# Editing a minibinder against an AraC-like DNA-binding protein

A surface that mixes hydrophobic side chains with exposed backbone and charged groups poses a double problem: a binder must cover the nonpolar parts without leaving the polar ones short of partners. The site considered here, on an AraC-like DNA-binding protein from Alcaligenaceae, was of this kind. All structures and binding outcomes below were computed, and none came from an experiment.

Target sequence: MLGQPHNYREALLHNAPTPQPAYITRAQDYIAEHCGQPITINDIAAHAAISVRSLHAGFQHYHGTTPMAYLKLVRLQRVREELLRARASNTQTSVTQVALDWGFSHFGHFSNAYRRQFNELPSQTLRG

Starting binder sequence: GLSAAELRRLHERWLEEDLEEVRREARRRRGSPEAADDFFRRLRDEFMERLGRLVDDPQALDDEFLEAMDRMMREYERLMNQ

The two are predicted to dock like this:
């Protein structure tokens, strides 16, 4: 599949899976398994068996994003999942600690990114 | 995990860092109005005062910090959309 992302947009309109090269899938799988660790772009590229430059180009071409932005999205989802579990079990939980556990260290950016992604603050997720 | 004392220190440091960044970005847009600088100073002072009076409860510390962050970012967005 040598087409550009725009060539595959019509397939998405029919709710069909979007094809992507195996190295993108390997990168996404690595990110999903290791997102709680301080992984780097070099780690992701090495696991996907491709250069950093090509990995960036691939993510831009197929998903309109960067590998590190994708990592950030996965981390936000994991924070939300943990907060929802804590809410369901009535576990006393620090949003700051959960965000740190998933690799966030700049909280203005974390809080704003979380709100943009989920349309609520992390504390609202925790409390309902 | 972090103790309440460690959370306090992190929240103080992160608020100061993020406020400095937001103030710098606001000034780059043709200089921030004095009212905007006043807002950010009041926000910092109110946060530090509230933080100093809070019981060492991690959720209360988190709530105050996240509220301060939300207010800061909303004002920043308002300034950028003028």
């Amino acid at each position: 599949m040598l087409g550009q992302p725009h060539n595959y947009r019509e397939a998405l309109l029919h709710n069909a899976p979007t094809p992507q090269p195996a190295y993108i899938t390997r990168a996404q799988d690595y990110i999903a398994e290791h997102c709680g660790q301080p992984i780097t772009i070099n780690d992701i590229a090495a696991h996907a068996a491709i250069s950093v430059r090509s990995l960036h180009a691939g993510f831009q071409h197929y998903h309109g994003t960067t590998p590190m932005a994708y990592l950030k999205l996965v981390r936000l989802q994991r924070v939300r999942e943990e907060l929802l579990r804590a809410r369901a079990s009535n576990t006393q939980t620090s949003v700051t600690q959960v965000a740190l556990d998933w690799g966030f260290s700049h909280f203005g950016h974390f809080s704003n990114a979380y709100r943009r992604q989920f349309n609520e603050l992390p504390s609202q997720t925790l409390r309902g | 995990g972090l103790s309440a004392a460690e959370l306090r220190r992190l929240h103080e440091r992160w608020l100061e860092e993020d406020l400095e960044e937001v103030r710098r970005e606001a000034r780059r847009r043709r200089g921030s109005p004095e009212a905007a600088d006043d807002f950010f100073r009041r926000l910092r002072d109110e946060f530090m005062e509230r933080l100093g009076r809070l019981v060492d409860d991690p959720q209360a510390l988190d709530d105050e910090f996240l509220e301060a962050m939300d207010r800061m970012m909303r004002e920043y967005e308002r300034l950028m959309n003028q």

The 82-residue binder laid helices 1 and 3 against the target's helical Val95, Thr96 and Phe107 and the loop bearing Ser105 and His106. Residues numbered above 82 belong to the target, and all others named here belong to the binder. Each candidate was made from the running best, initially the starting design, and compared with it.

1. Q59N shortened a helix 3 glutamine that grazed the target's Gln92, Thr93 and Leu126. Predicted affinity fell, and the edit was dropped. The complex could not be modelled reliably, and such faint original contacts did not explain the loss.

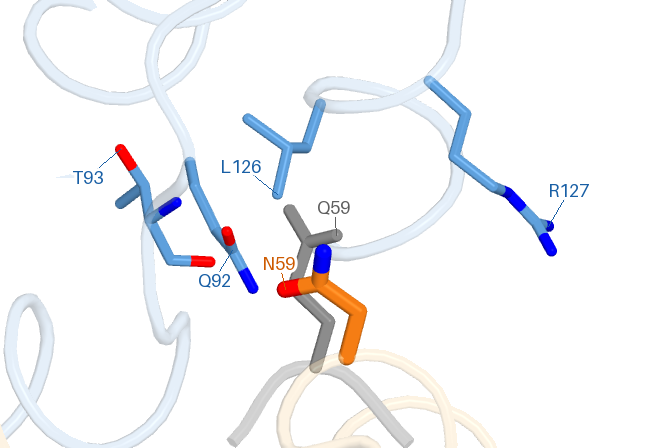
Q59N beside target Gln92, Thr93 and Leu126, with the old side chain gray, the new one orange and target residues blue. These views use one predicted model apiece and draw its polar contacts as dashes; only those that persist from model to model count as bonds in the text.

2. D62F replaced a helix 3 aspartate that hydrogen-bonded to target Ser94 and Thr96 and to the backbone of Val95 and Thr96. The candidate underperformed in silico. Its placement was uncertain, but a phenyl ring cannot supply those bonds, which probably mattered.

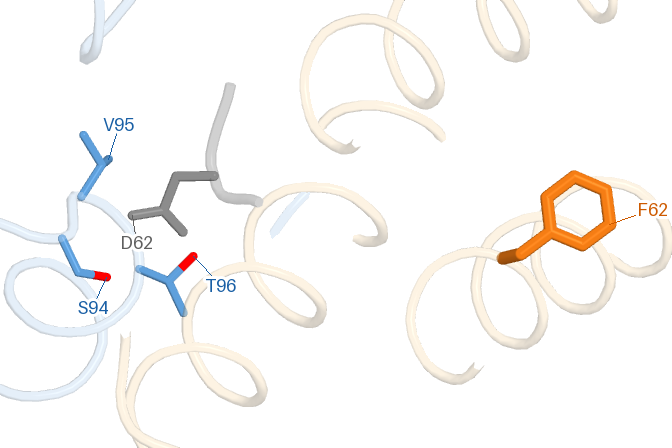
D62F overlaid on the earlier design's pose, with target Ser94, Val95 and Thr96.

3. D70Y exchanged a helix 3 aspartate that formed a salt bridge with target Arg115 and rested against Leu121. Computed binding went down. No dependable arrangement emerged, though the loss of charge pairing was a plausible cause.

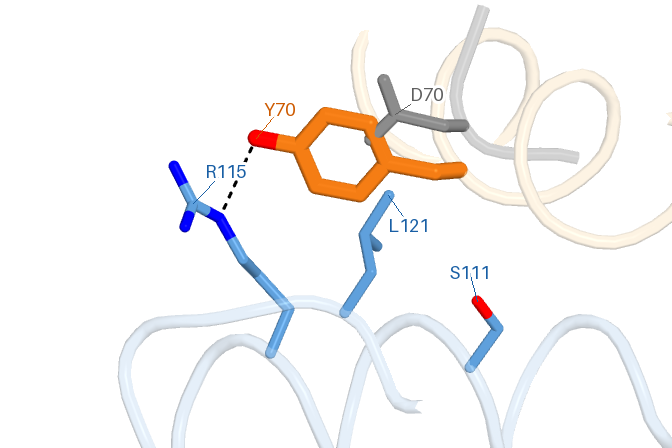
D70Y near target Ser111, Arg115 and Leu121.

4. W14L substituted leucine for a helix 1 tryptophan that touched target Thr96, Leu100 and Phe107 and hydrogen-bonded to the Ser105 backbone. Predicted affinity rose sharply, and this became the running best. Leu14 kept only the Phe107 contact, while binder Leu10 and His11 settled against Thr96, and Asp18 against His106. Removing the bulky indole may have let the helix seat better, outweighing losses that included the salt bridge from Glu77 to Arg115.

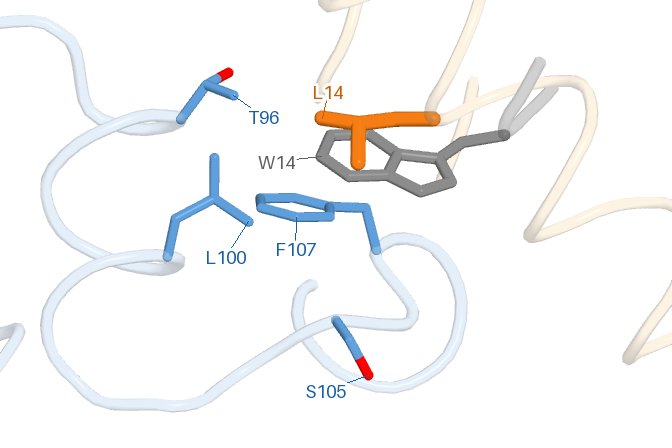
W14L among target Thr96, Leu100, Ser105 and Phe107.

5. E17Q removed the charge from a helix 1 glutamate with no persistent target contact. The edit was predicted to be neutral and was not kept. Gln17 merely brushed target Ser105, consistent with a peripheral position.

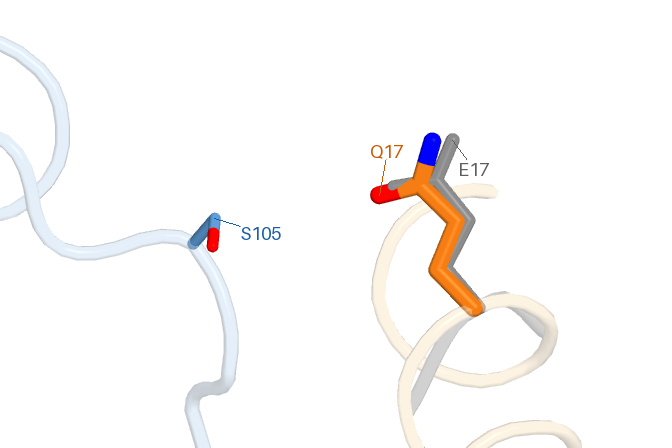
E17Q beside target Ser105.

6. E25Q made the same exchange farther along helix 1, where the glutamate just reached target His109. Computed binding dropped steeply. The complex could not be placed with confidence. The charge may have served longer-range attraction or the binder's own fold, but the contacts gave no explanation.

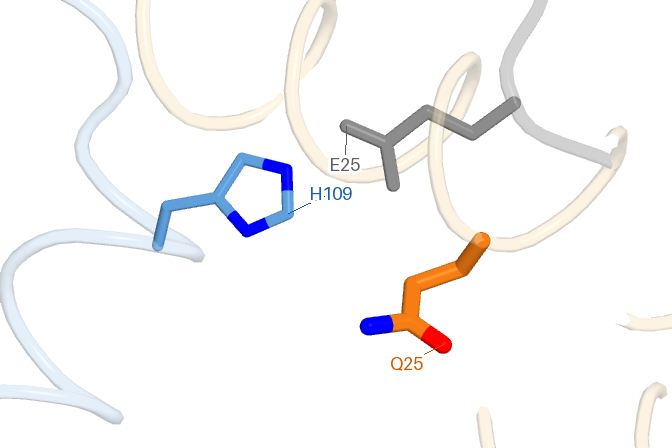
E25Q superimposed on the earlier design's pose, near target His109.

7. L66F enlarged a helix 3 leucine lying against target Val95 and Phe110. The candidate outperformed in silico and became the running best. Phe66 retained both partners and added Thr96 and Phe107, suggesting that the ring filled this largely hydrophobic patch more completely. Binder Leu7 regained Thr96, although Leu10 lost its packing and Asp62 its bond to the Thr96 backbone.

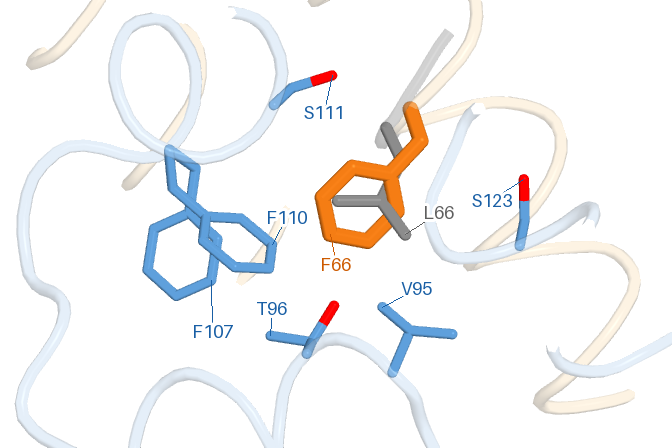
L66F with target Val95, Thr96, Phe107 and Phe110.

8. G1N and E21S altered the terminal glycine, which skimmed target Gln97, and a helix 1 glutamate resting on His106. Predicted affinity was essentially unchanged, and neither edit was kept. Asn1 remained marginal and Ser21 lost the His106 contact, which therefore appeared dispensable.

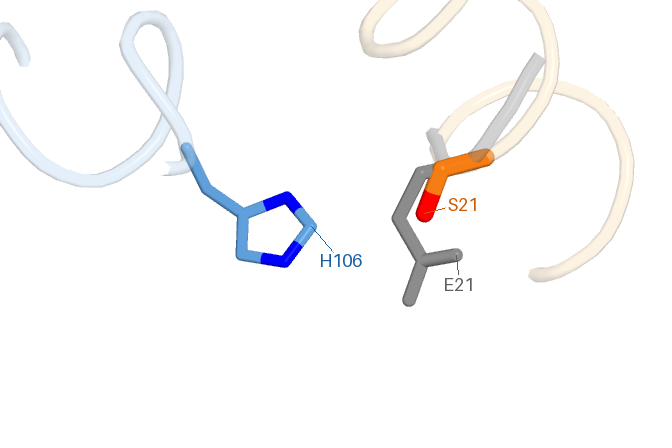
E21S beside target His106.

9. H11L replaced a helix 1 histidine that both lay against target Thr96 and hydrogen-bonded to it. The edit was predicted to impair binding. Leu11 preserved the contact without the bond, and binder Leu7 and Phe66 lost their hold on Thr96. The threonine hydroxyl probably favored a polar partner.

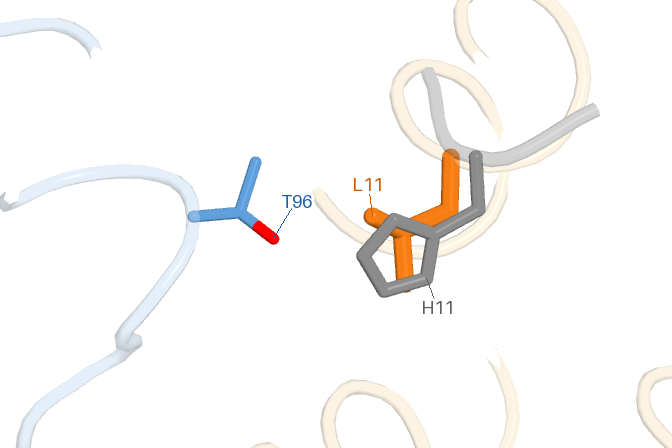
H11L beside target Thr96.

10. E21Q converted the glutamate resting on target His106 to its amide. Computed binding held level, so the running best stood. Gln21 kept the contact and added a hydrogen bond to His106, perhaps worth little more than the bonds to water that it replaced.

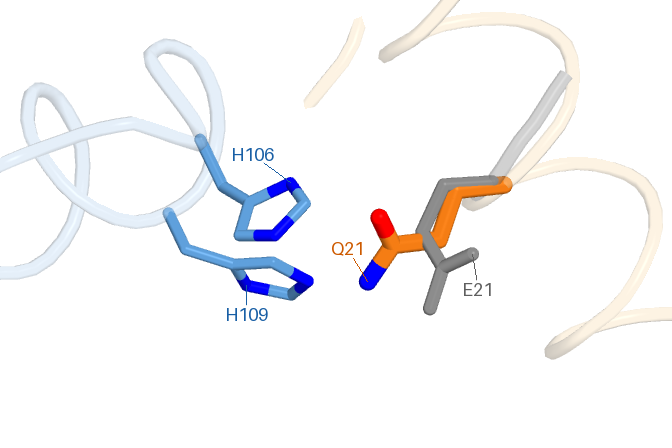
E21Q near target His106 and His109.

11. D18N was combined with E21Q in helix 1. Both old residues touched target His106, and Asp18 also contacted Phe107 and hydrogen-bonded to the backbone of Phe107 and Gly108. The pair was predicted to be beneficial, and both edits entered the running best. Asn18 bonded to the Ser105 and Phe107 backbone and, through its own backbone, to His106, which Gln21 still touched. Since E21Q alone had been neutral, D18N was the likelier cause. An amide can donate as well as accept hydrogen bonds, which may have suited this loop.

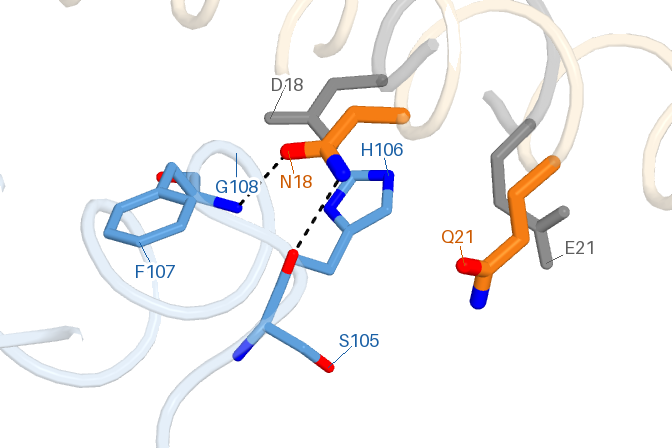
D18N and E21Q with target Ser105, His106, Phe107 and Gly108.

12. M69I and M73S shortened two helix 3 methionines, the first covering target Phe107 and Gly108, the second Gly108 and His109. Predicted affinity fell. Ile69 retained only Phe107, and Ser73 scarcely reached Gly108. Long, flexible side chains may have been needed to cover the glycine, although neither edit could be blamed separately.

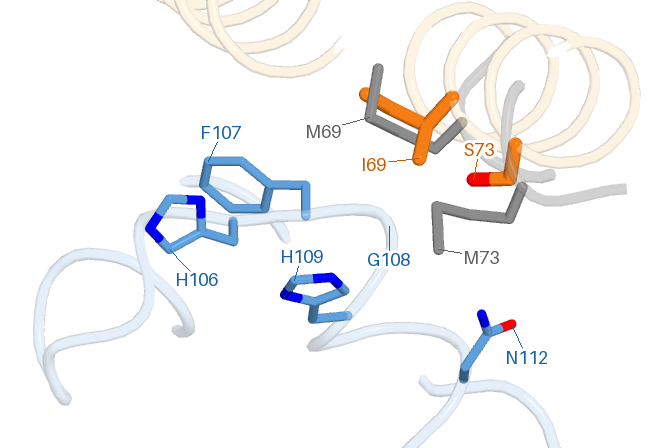
M69I and M73S near target Phe107, Gly108 and His109.

13. V22Y and M73H replaced a helix 1 valine that grazed target His106 and the methionine over Gly108 and His109. This candidate underperformed in silico. Tyr22 met His106 and Gly108, while His73 kept the methionine's partners and hydrogen-bonded to Asn112. Losses elsewhere, including the backbone hydrogen bond from binder Leu2 to target Gln97, may have outweighed these additions.

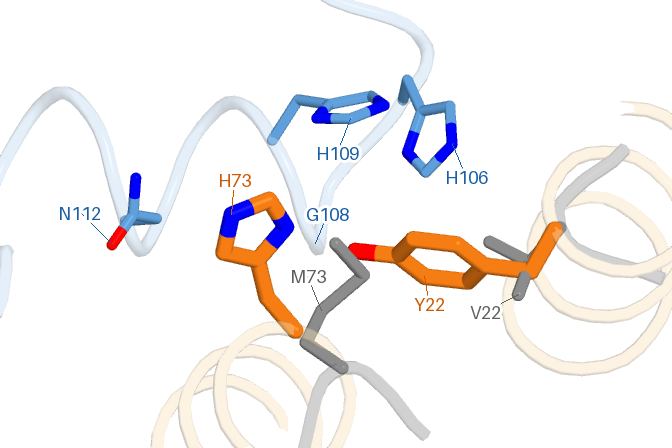
V22Y and M73H with target His106, Gly108, His109 and Asn112.

14. N18D and V22Y changed the asparagine bonded to target Ser105, His106 and Phe107 and the valine at the edge of His106. Computed binding went down markedly. Asp18 returned to the Phe107 and Gly108 backbone, and Tyr22 bonded to that of Gly108 and His109. These bonds apparently did not make up for the asparagine's, though this pair alone could not apportion the loss.

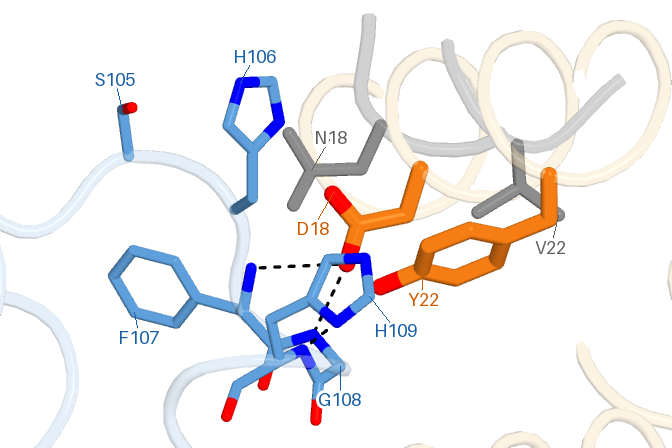
N18D and V22Y along target Ser105 to His109.

15. M73H alone replaced the methionine lying across target Gly108 and His109. It was predicted to be deleterious. His73 touched only Gly108, binder Met69 lost that same partner, and Leu2 lost its bond to Gln97. A rigid, polar ring probably followed this surface less well than methionine.

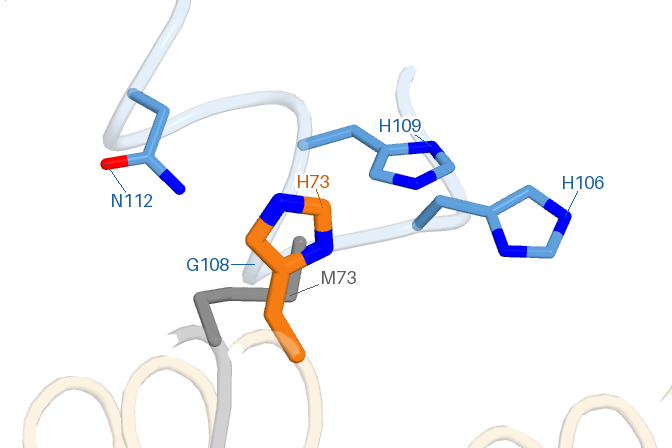
M73H near target Gly108, His109 and Asn112.

16. N18R and M69R put arginines in place of the asparagine at the target's loop and the methionine over Phe107 and Gly108. Predicted affinity fell sharply. No trustworthy model of the complex resulted. Either bulky cation might have crowded the interface or been costly to bury.

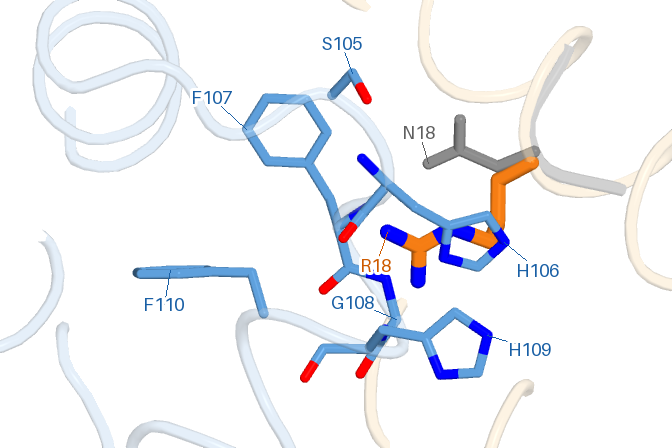
N18R overlaid on the earlier design's pose, with target Ser105 to Phe110.

17. H11L and N18D replaced the histidine bonded to target Thr96 and the asparagine bonded to Ser105, His106 and Phe107. Together they were predicted to impair binding severely. Leu11 lost the Thr96 hydrogen bond, and Asp18 again bonded to the Phe107 and Gly108 backbone. The loss exceeded that from H11L alone in an earlier design, suggesting that both edits contributed.

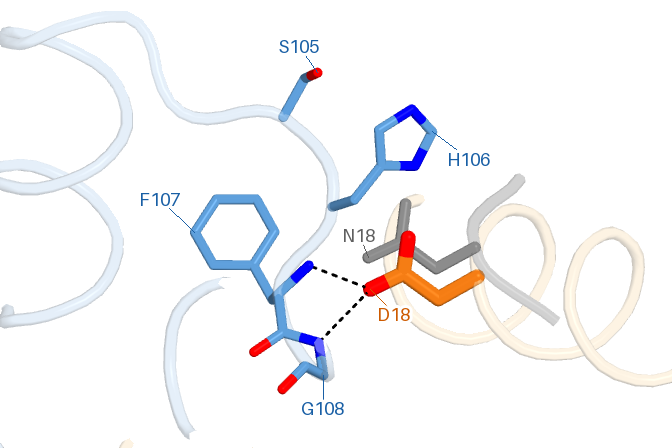
N18D with target Ser105, His106, Phe107 and Gly108.

18. L10V and E25Y altered a helix 1 leucine touching target Leu100 and the glutamate near His109. Computed binding stayed about the same, and the edits were not kept. Val10 only brushed Thr96 and Leu100, and Tyr25 made no lasting contact. Because tyrosine also removed the charge, charge loss alone seemed an inadequate explanation for the E25Q result.

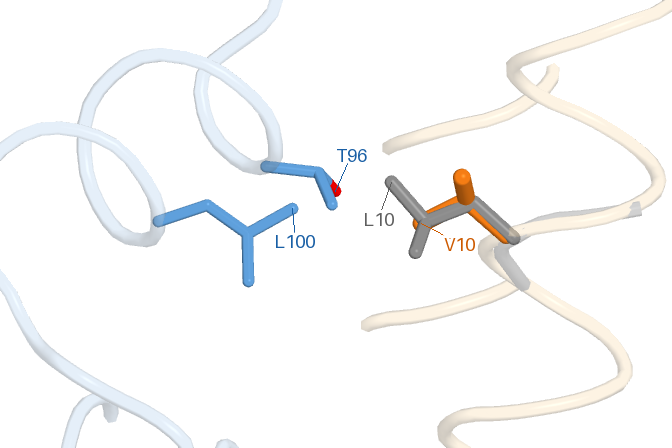
L10V near target Thr96 and Leu100.

19. V22Y alone enlarged the valine that grazed target His106. Predicted affinity fell. Tyr22 lay against His106, but binder Asn18 and Gln21 lost their packing there and Leu2 its bond to Gln97, so the ring may have displaced its neighbors. The fall was milder than in candidate 14, implying that N18D had carried a cost of its own.

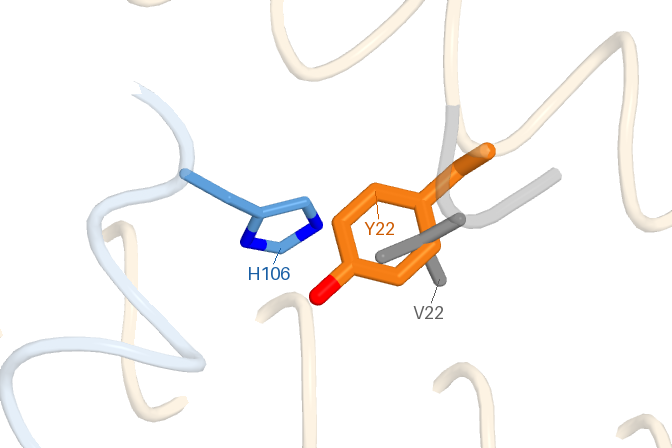
V22Y beside target His106.

The overall best was candidate 11, carrying W14L, D18N, E21Q and L66F. It far outperformed the starting design in silico, and its interface was predicted with confidence.

Final binder sequence: GLSAAELRRLHERLLEENLEQVRREARRRRGSPEAADDFFRRLRDEFMERLGRLVDDPQALDDEFFEAMDRMMREYERLMNQ

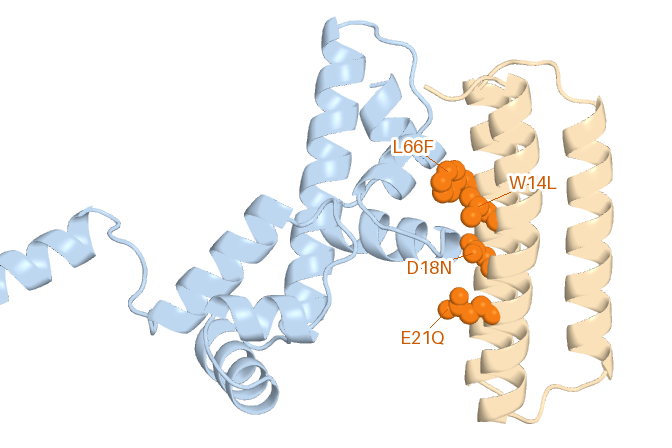
The final complex, with the target pale blue, the binder pale orange and side chains that differ from the start as orange spheres.

For this target, the predictions favored a fitted hydrophobic center. At binder position 14, leucine suited the target's Phe107 region much better than tryptophan, whereas position 66 preferred phenylalanine to leucine over Val95, Phe107 and Phe110. Flexible methionines at 69 and 73 covered the surface around Gly108, although position 69 was never edited alone.

Around that center, the predictions favored matched polar partners: histidine at 11 for Thr96, a neutral amide at 18 for the Ser105 to Phe107 stretch, aspartate at 62 for Ser94 to Thr96, and aspartate at 70 for Arg115. They argued against hydrophobic or aromatic replacements at 11, 62 and 70, charge at 18, tyrosine at 22 and histidine at 73. Positions 1, 10, 17 and 21 tolerated the edits tried, but the predicted losses from Q59N and E25Q cautioned against assuming that a lightly engaged residue is free to change.